The target is a helix-turn-helix transcriptional regulator from Gammaproteobacteria, and the binder is a nanobody (VHH).

Target sequence: FTGRQAWLGRIRQLFSTQLDAAHGLESLTEQMNCSARTLRRHLKELGCSYHELVDELRFERAKQMLCEDQLPIYRIAELLGFSETASFSHAFVRWSGVAP

Starting nanobody: QVQLVETGGGLVQAGGSLRLSCVASGGTSRIRNMGWFRQAPGKERDFVAGIMRTTGITYYQDSVKGRFTISRDNAKNTVYLQMNSLKPEDTAVYYCKAAVSVDEDSDDYYDVWGRGTLVTVSS

Computed backbone of the complex, before any changes:
């Protein structure tokens, strides 16, 4: 549970406060105040790529907007930085396997 | 090849409970999420619940929220669906589905389905 769960909790909090947190690995290391070596170690312990983790976290944010905030799809797409609602819908299916 | 096998279906009275299991094998490192769908007679297959591989984030169809719980056991490559407070409307064949990436770093996914397990809820 220790360092892995604490690290995951910190990154989930970061994504919950920044709607456009798709910055890339280098930006994430700066925001997490850790080395790239440390970040790659955590990803290895989780058994995932950076992109996999980001996709799951973007899904969590989108789900919150859909279910808890009850925002319309076009607004969620806008807030998450999609130029078109269809692009958001395709991404949502890619992340979750279901349509929004 | 990822393969999925569902177990745990059966006949139960309204208000009862069942626990479905889905065991994944073959290439499980490429599974991005797993979930349950159901198909009632004469209807299209509908989403029930899903779970993310890494974070364990769960998501549910509104009609089952509060009654159904999806969970996983990573050591057994198994996903469960605990179904409580069952209603006749829950009668369906329940299918396990995995979204599997084409390559470990690919954005391209394909679906793998189990054979299904029948759940019958009598009044």
């Amino acid at each position: 549970f220790t360092g892995r769960q604490a690290w995951l909790g910190r990154i989930r909090q970061l994504f919950s406060t920044q709607l456009d947190a798709a910055h890339g690995l280098e930006s994430l290391t700066e925001q997490m105040n850790c080395s790239a070596r440390t970040l790659r170690r955590h990803l290895k312990e989780l058994g995932c790529s950076y992109h996999e983790l980001v996709d799951e976290l973007r899904f969590e944010r989108a789900k919150q907007m859909l279910c808890e905030d009850q925002l319309p799809i076009y607004r969620i797409a806008e807030l998450l930085g999609f130029s078109e609602t269809a692009s958001f819908s395709h991404a949502f299916v890619r992340w979750s396997g279901v349509a929004p | 090849q990822v393969q999925l096998v569902e177990t745990g279906g059966g006949l139960v009275q309204a208000g009862g409970s069942l626990r479905l299991s889905c065991v994944a094998s073959g290439g499980t490192s490429r599974i991005r999420n797993m979930g349950w769908f159901r198909q009632a007679p004469g209807k299209e297959r509908d989403f029930v619940a899903g779970i993310m591989r890494t974070t364990g984030i769960t998501y549910y169809q509104d009609s089952v929220k509060g009654r159904f719980t999806i969970s996983r056991d990573n050591a057994k490559n198994t996903v469960y669906l605990q179904m409580n407070s069952l209603k006749p409307e829950d009668t369906a064949v329940y299918y396990c589905k995995a979204a599997v990436s084409v390559d470990e770093d690919s954005d391209d996914y394909y679906d793998v389905w189990g054979r299904g397990t029948l759940v019958t809820v009598s009044s």

The site includes the target's G47 to S49 loop, a helical stretch bearing acidic E52, E56 and E60 alongside F59 and K63, and the segment from R94 to V98. Numbering is sequential along each chain, with no antibody scheme, and all mutations are in the binder. Every structure and binding outcome here is computed rather than measured. Each variant is compared with the working design, the best one so far.

## Variant 1: CDR3 charge

Binder D107 sits near the like-charged target D55, and binder Y109 rests against target R94. Does D107->R/Y109->Q improve binding?

Prediction: Yes, modelled binding improves, and both mutations enter the working design. R107 hydrogen-bonds to target H51 and lies against target R94 despite their shared charge, while Q109 hydrogen-bonds to that arginine's backbone. Relief of the acidic repulsion may help, though neither mutation is tested alone.

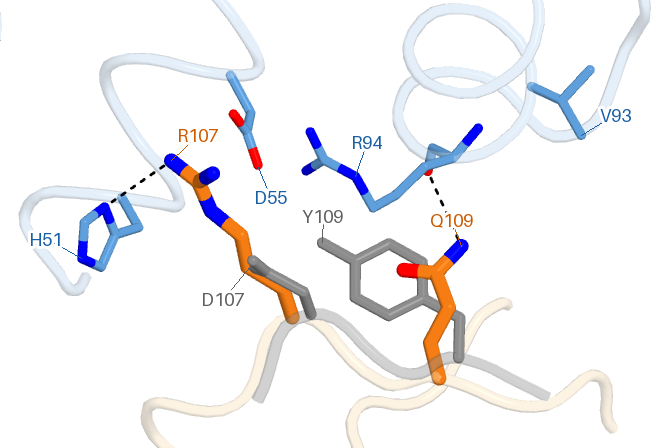
D107->R/Y109->Q beside target H51, D55 and R94, with old side chains gray, new ones orange and target residues blue. In every panel, a dashed line is a polar contact in that particular model; the description keeps to bonds found in a majority of the models.

## Variant 2: Tyrosines in CDR3

Binder R107 and Q109 hydrogen-bond to target H51 and the target R94 backbone, respectively. How does R107->Y/Q109->Y bind compared with the working design?

Prediction: It is expected to bind far more weakly and is dropped. No reliable bound arrangement emerges. Since the starting design accommodates Y109, suspicion falls mainly on Y107.

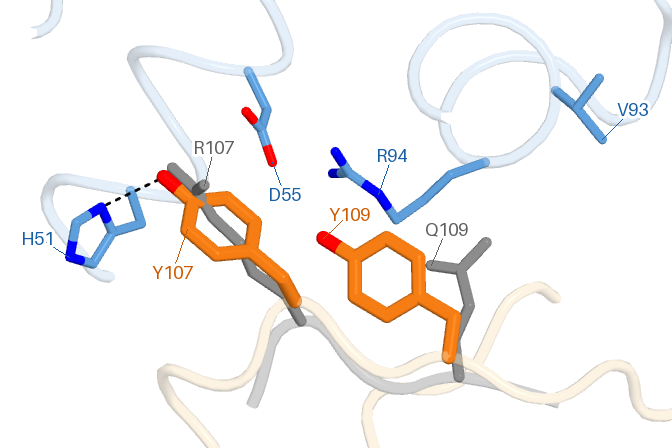
R107->Y/Q109->Y with target H51, D55, V93 and R94.

## Variant 3: Position 104

Binder E104 has no lasting contact with the target. Does E104->Y reduce the binder's hold?

Prediction: No, the computed hold is about the same, and E104 stays. The tyrosine hydrogen-bonds to the target C48 backbone and touches target S49. These added contacts bring no evident benefit, for reasons that are unclear.

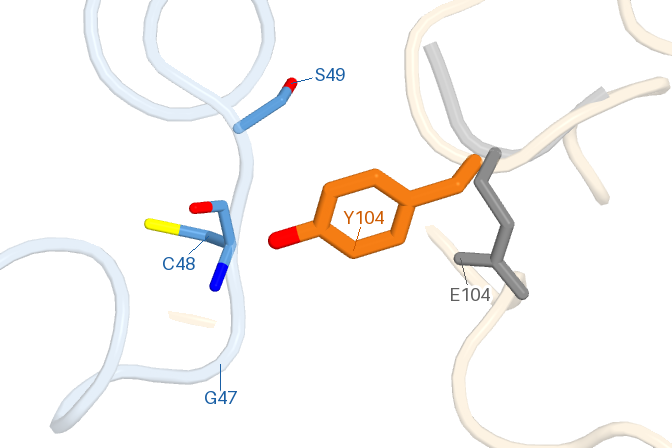
E104->Y with target G47, C48 and S49.

## Variant 4: Arginine to tyrosine

Binder R32 forms a salt bridge with target E52, while binder R107 meets target H51 and R94. Does R32->Y/R107->Y improve binding?

Prediction: No, predicted binding is much worse, so both arginines stay. The binder cannot be placed with confidence. Losing positive charge beside an acidic surface is a plausible cause, although the pairing hides each mutation's share.

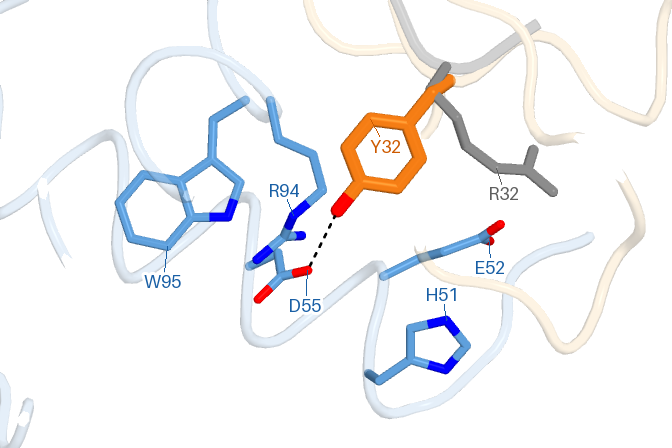
R32->Y with target H51, E52, D55 and R94.

## Variant 5: Position 57

Binder I57 lies against target F59 and E60. How does the I57->H variant compare with the working design?

Prediction: It binds more weakly in the model and is set aside. H57 touches the same residues, and binder T55 gains packing and a hydrogen bond with target E60. The polar ring probably suits the target's phenylalanine less well than hydrophobic isoleucine does.

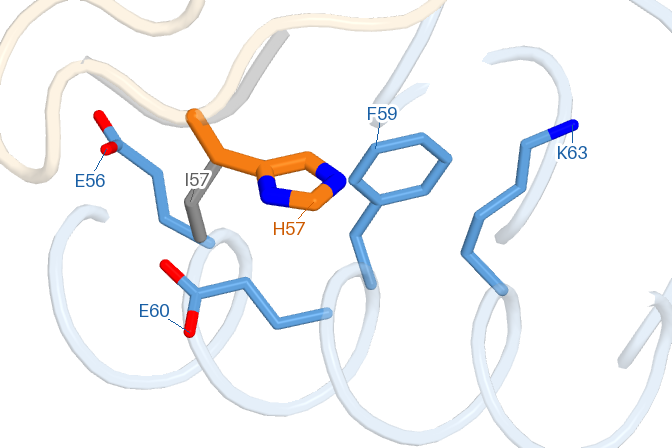
I57->H with target E56, F59, E60 and K63.

## Variant 6: Positions 57 and 107

Binder I57 covers target F59 and E60, and binder R107 engages target H51 and R94. Does I57->M/R107->Q loosen the hold?

Prediction: Yes, the expected hold is reduced, and neither mutation is kept. M57 retains the old contacts and reaches target K63, as does binder Y59, but Q107 only grazes target H51 and R94. The loss in CDR3 may outweigh the extra packing, or flexible methionine may itself fit less well.

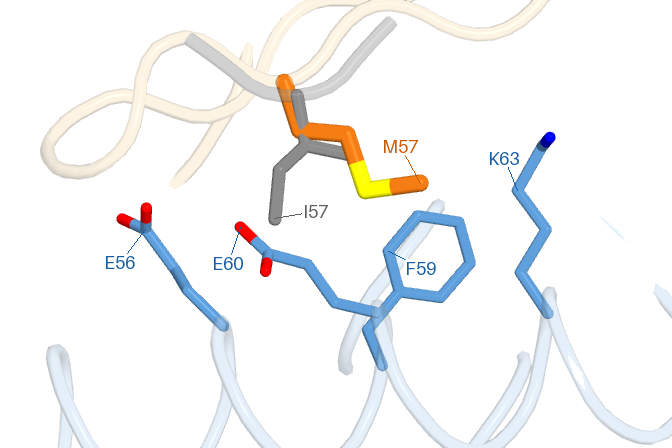
I57->M with target E56, F59, E60 and K63.

## Variant 7: Positions 33 and 97

Binder N33 hydrogen-bonds to the target W95 backbone, while binder K97 just brushes target G97. Does N33->R/K97->R improve binding?

Prediction: No, computed binding is far worse, and the pair is discarded. There is no dependable complex to inspect. A long arginine may not fit where the small asparagine sits, but K97->R could also contribute.

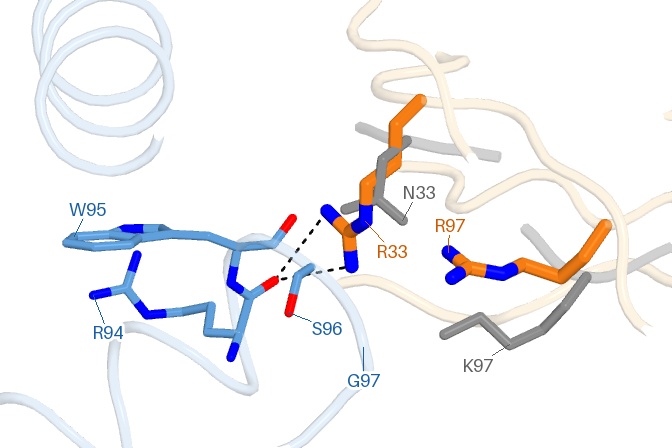
N33->R/K97->R with target R94, W95, S96 and G97.

## Variant 8: Positions 33 and 54

Binder N33 bonds to the target W95 backbone. Binder T54 touches target L46 and C48 and hydrogen-bonds to target E52 and E56. How does N33->R/T54->S bind relative to the working design?

Prediction: Much weaker binding is expected, so the working design stands. The binder's placement is uncertain. R33 is again a suspect, though serine also lacks a methyl group that may help threonine pack.

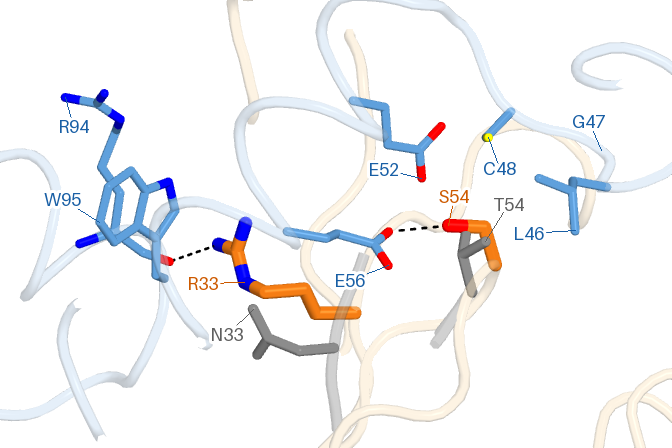
N33->R/T54->S with target L46, C48, E52, E56 and W95.

## Variant 9: Branched side chains

Binder N33 and R107 make hydrogen bonds to the target W95 backbone and target H51, respectively. Does N33->I/R107->V weaken the hold?

Prediction: Yes, the modelled hold falls sharply, and the variant is dropped. No convincing binding mode appears. Neither new side chain can hydrogen-bond, so lost polarity may matter, as may their branched shapes.

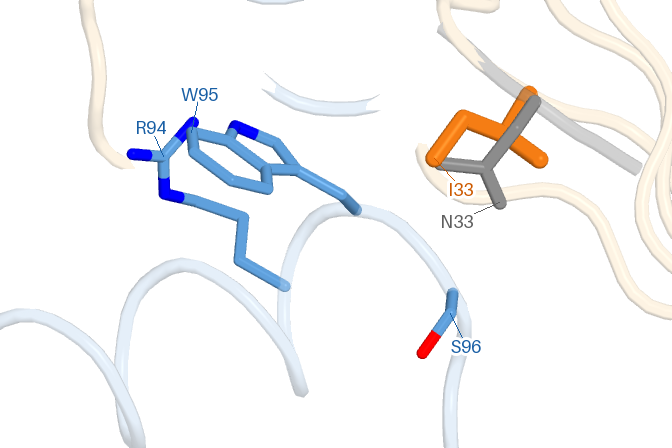
N33->I with target R94, W95 and S96.

## Variant 10: Neighboring threonines

Binder T54 and T55 both hydrogen-bond to target E56 through side chain and backbone. Does T54->R/T55->A improve binding?

Prediction: No, it makes predicted binding much worse, and the threonines remain. The complex is too uncertain to assign contacts. Arginine might seem suited to an acidic patch, but its bulk may disturb this close-fitting loop, while alanine removes a hydroxyl that bonds to target E56.

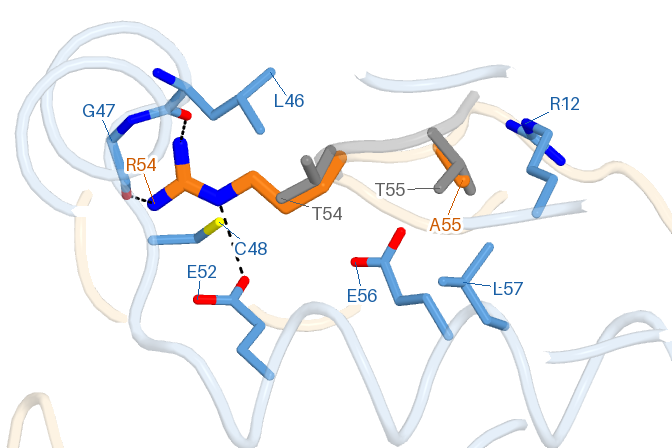
T54->R/T55->A with target L46, C48, E52 and E56.

## Variant 11: Arginines in CDR2

Binder T55 bonds to target E56, and binder I57 leans on target F59 and E60. How does T55->R/I57->R compare with the working design?

Prediction: It is computed to bind far more weakly and is not kept. Its position on the target is unresolved. Complementary charge apparently cannot replace the short hydrogen bonds and hydrophobic fit of the smaller residues.

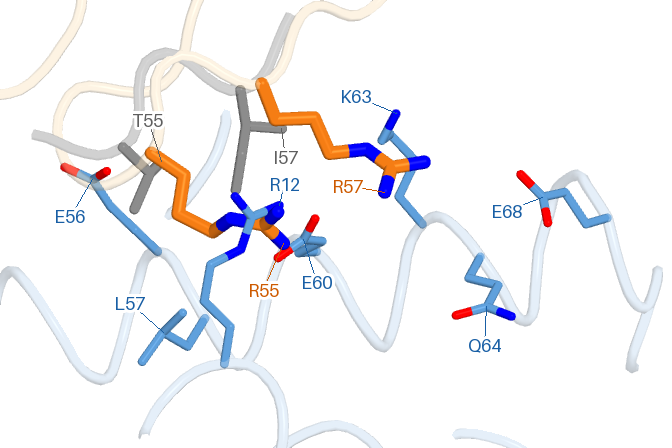
T55->R/I57->R laid onto the earlier design's pose, with target R12, E56, E60 and K63.

## Variant 12: Positions 33 and 59

Binder N33 bonds to the target W95 backbone. Binder Y59 rests on target F59 and S96 and hydrogen-bonds to the latter's backbone. Does N33->T/Y59->L reduce the hold?

Prediction: Yes, the expected hold is greatly reduced, and both mutations are rejected. No trustworthy arrangement is found. Leucine lacks tyrosine's ring and hydroxyl, a likely cost that cannot be separated from the effect of T33.

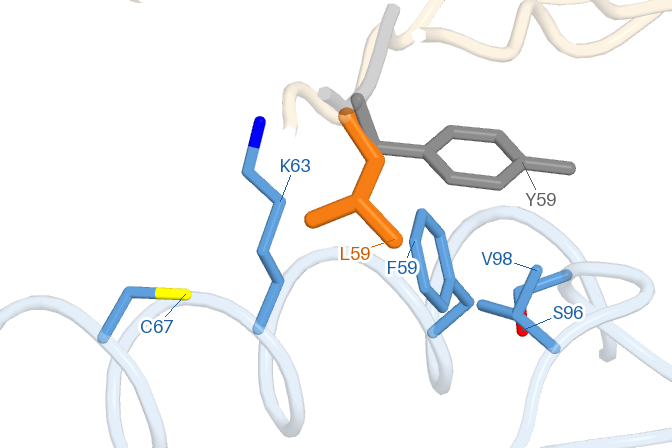
Y59->L with target F59, K63, S96 and V98.

## Variant 13: Position 52

Binder M52 nestles among target E56, F59 and S96. Does M52->Y improve binding?

Prediction: No, modelled binding is far worse, and the mutation is dropped. The binder has no well-defined placement. Tyrosine's hydroxyl may be crowded or buried without a partner, or its ring may fit poorly within the surrounding loop.

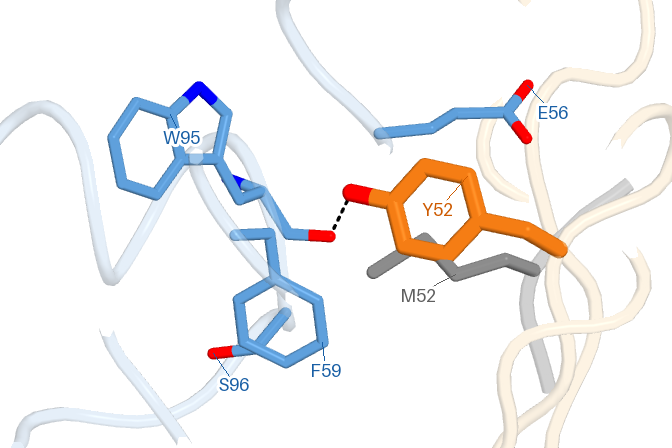
M52->Y with target E56, F59, W95 and S96.

## Variant 14: Positions 52 and 54

Binder M52 contacts target E56, F59 and S96, while binder T54 touches target L46 and C48 and bonds to target E52 and E56. How does M52->F/T54->V bind compared with the working design?

Prediction: It is expected to bind more tightly and becomes the working design. F52 keeps methionine's contacts and adds target W95. V54 gives up the side-chain hydrogen bonds but sits against target C48, E52 and E56, retaining its backbone bond to the last.

Better hydrophobic packing is the likely reason. The contrast with M52->Y suggests that the hydroxyl is unwelcome, but valine may also help accommodate the ring, so neither mutation earns sole credit.

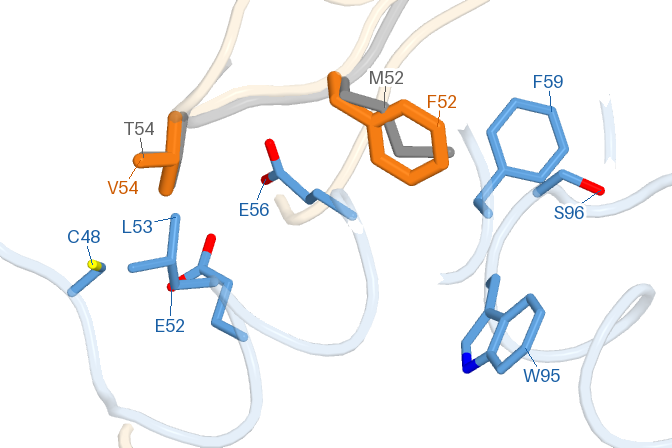
M52->F/T54->V with target C48, E52, E56, F59, W95 and S96.

## Variant 15: Position 99

Binder A99 makes no consistent target contact. Does A99->I loosen the hold?

Prediction: No, the computed hold becomes firmer, and I99 joins the working design. Isoleucine reaches target S96, probably filling space that alanine leaves empty. The gain comes even though binder N33 loses its bond to the target W95 backbone and binder R107 loses a salt bridge it had with target D55.

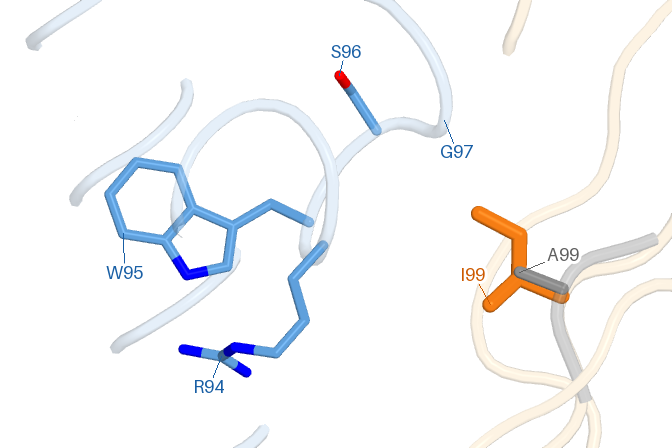
A99->I with target R94, W95, S96 and G97.

## Variant 16: Positions 53 and 59

Binder R53 bonds to the target G47 backbone and forms a salt bridge with target E52. Binder Y59 touches target F59, S96 and V98 and bonds to the S96 backbone. Does R53->K/Y59->E improve binding?

Prediction: No, predicted binding is much worse, and the pair is discarded. K53 keeps the backbone bond but loses the salt bridge, and E59 trades tyrosine's contacts for a salt bridge with target K63. Binder F52 and I99 lose touch with target S96, and binder V54 with target L46. Binder N33 regains its backbone bond and binder F47 meets target S96 and G97, apparently too little to offset the losses.

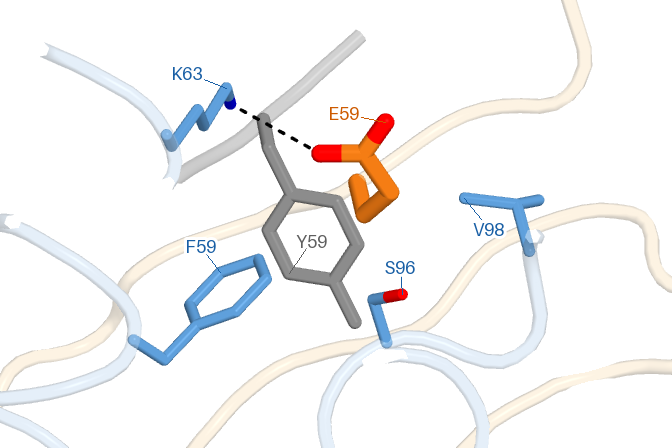
Y59->E with target F59, K63, S96 and V98.

## What the predictions favor

The best design overall carries M52->F/T54->V/A99->I/D107->R/Y109->Q. It is predicted to bind far better than the starting nanobody, with moderate confidence in the modelled interface.

Final nanobody: QVQLVETGGGLVQAGGSLRLSCVASGGTSRIRNMGWFRQAPGKERDFVAGIFRVTGITYYQDSVKGRFTISRDNAKNTVYLQMNSLKPEDTAVYYCKAIVSVDEDSRDQYDVWGRGTLVTVSS

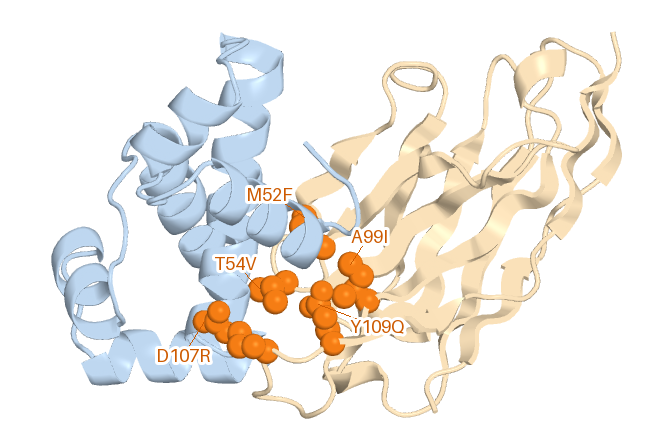
The whole final complex, with the target pale blue, the binder pale orange and side chains that differ from the start as orange spheres.

The predictions favor a hydrophobic center over target F59, W95, S96 and V98. The binder supplies it with aromatic F52 and Y59, branched I57 and I99, and framework F47. Beside it, they favor compact residues at binder 54 and 55, whose backbones, together with the T55 hydroxyl, hydrogen-bond to target E56.

Around that center, binder R32 and R53 pair with target E52, binder Q109 bonds to the target R94 backbone, and the binder T58 backbone bonds to target K63. Arginine is the favored residue among those tried at binder 107, although its final contacts do not explain why.

The predictions argue against tyrosine at binder 52 and histidine at 57. With less certainty, because the mutations come in pairs, they also disfavor arginines at binder 54, 55 and 57 and replacing binder N33, Y59 or R107. Overall, they favor snug nonpolar packing that preserves the CDR2 backbone hydrogen bonds, and an added contact or opposite charge is not enough by itself.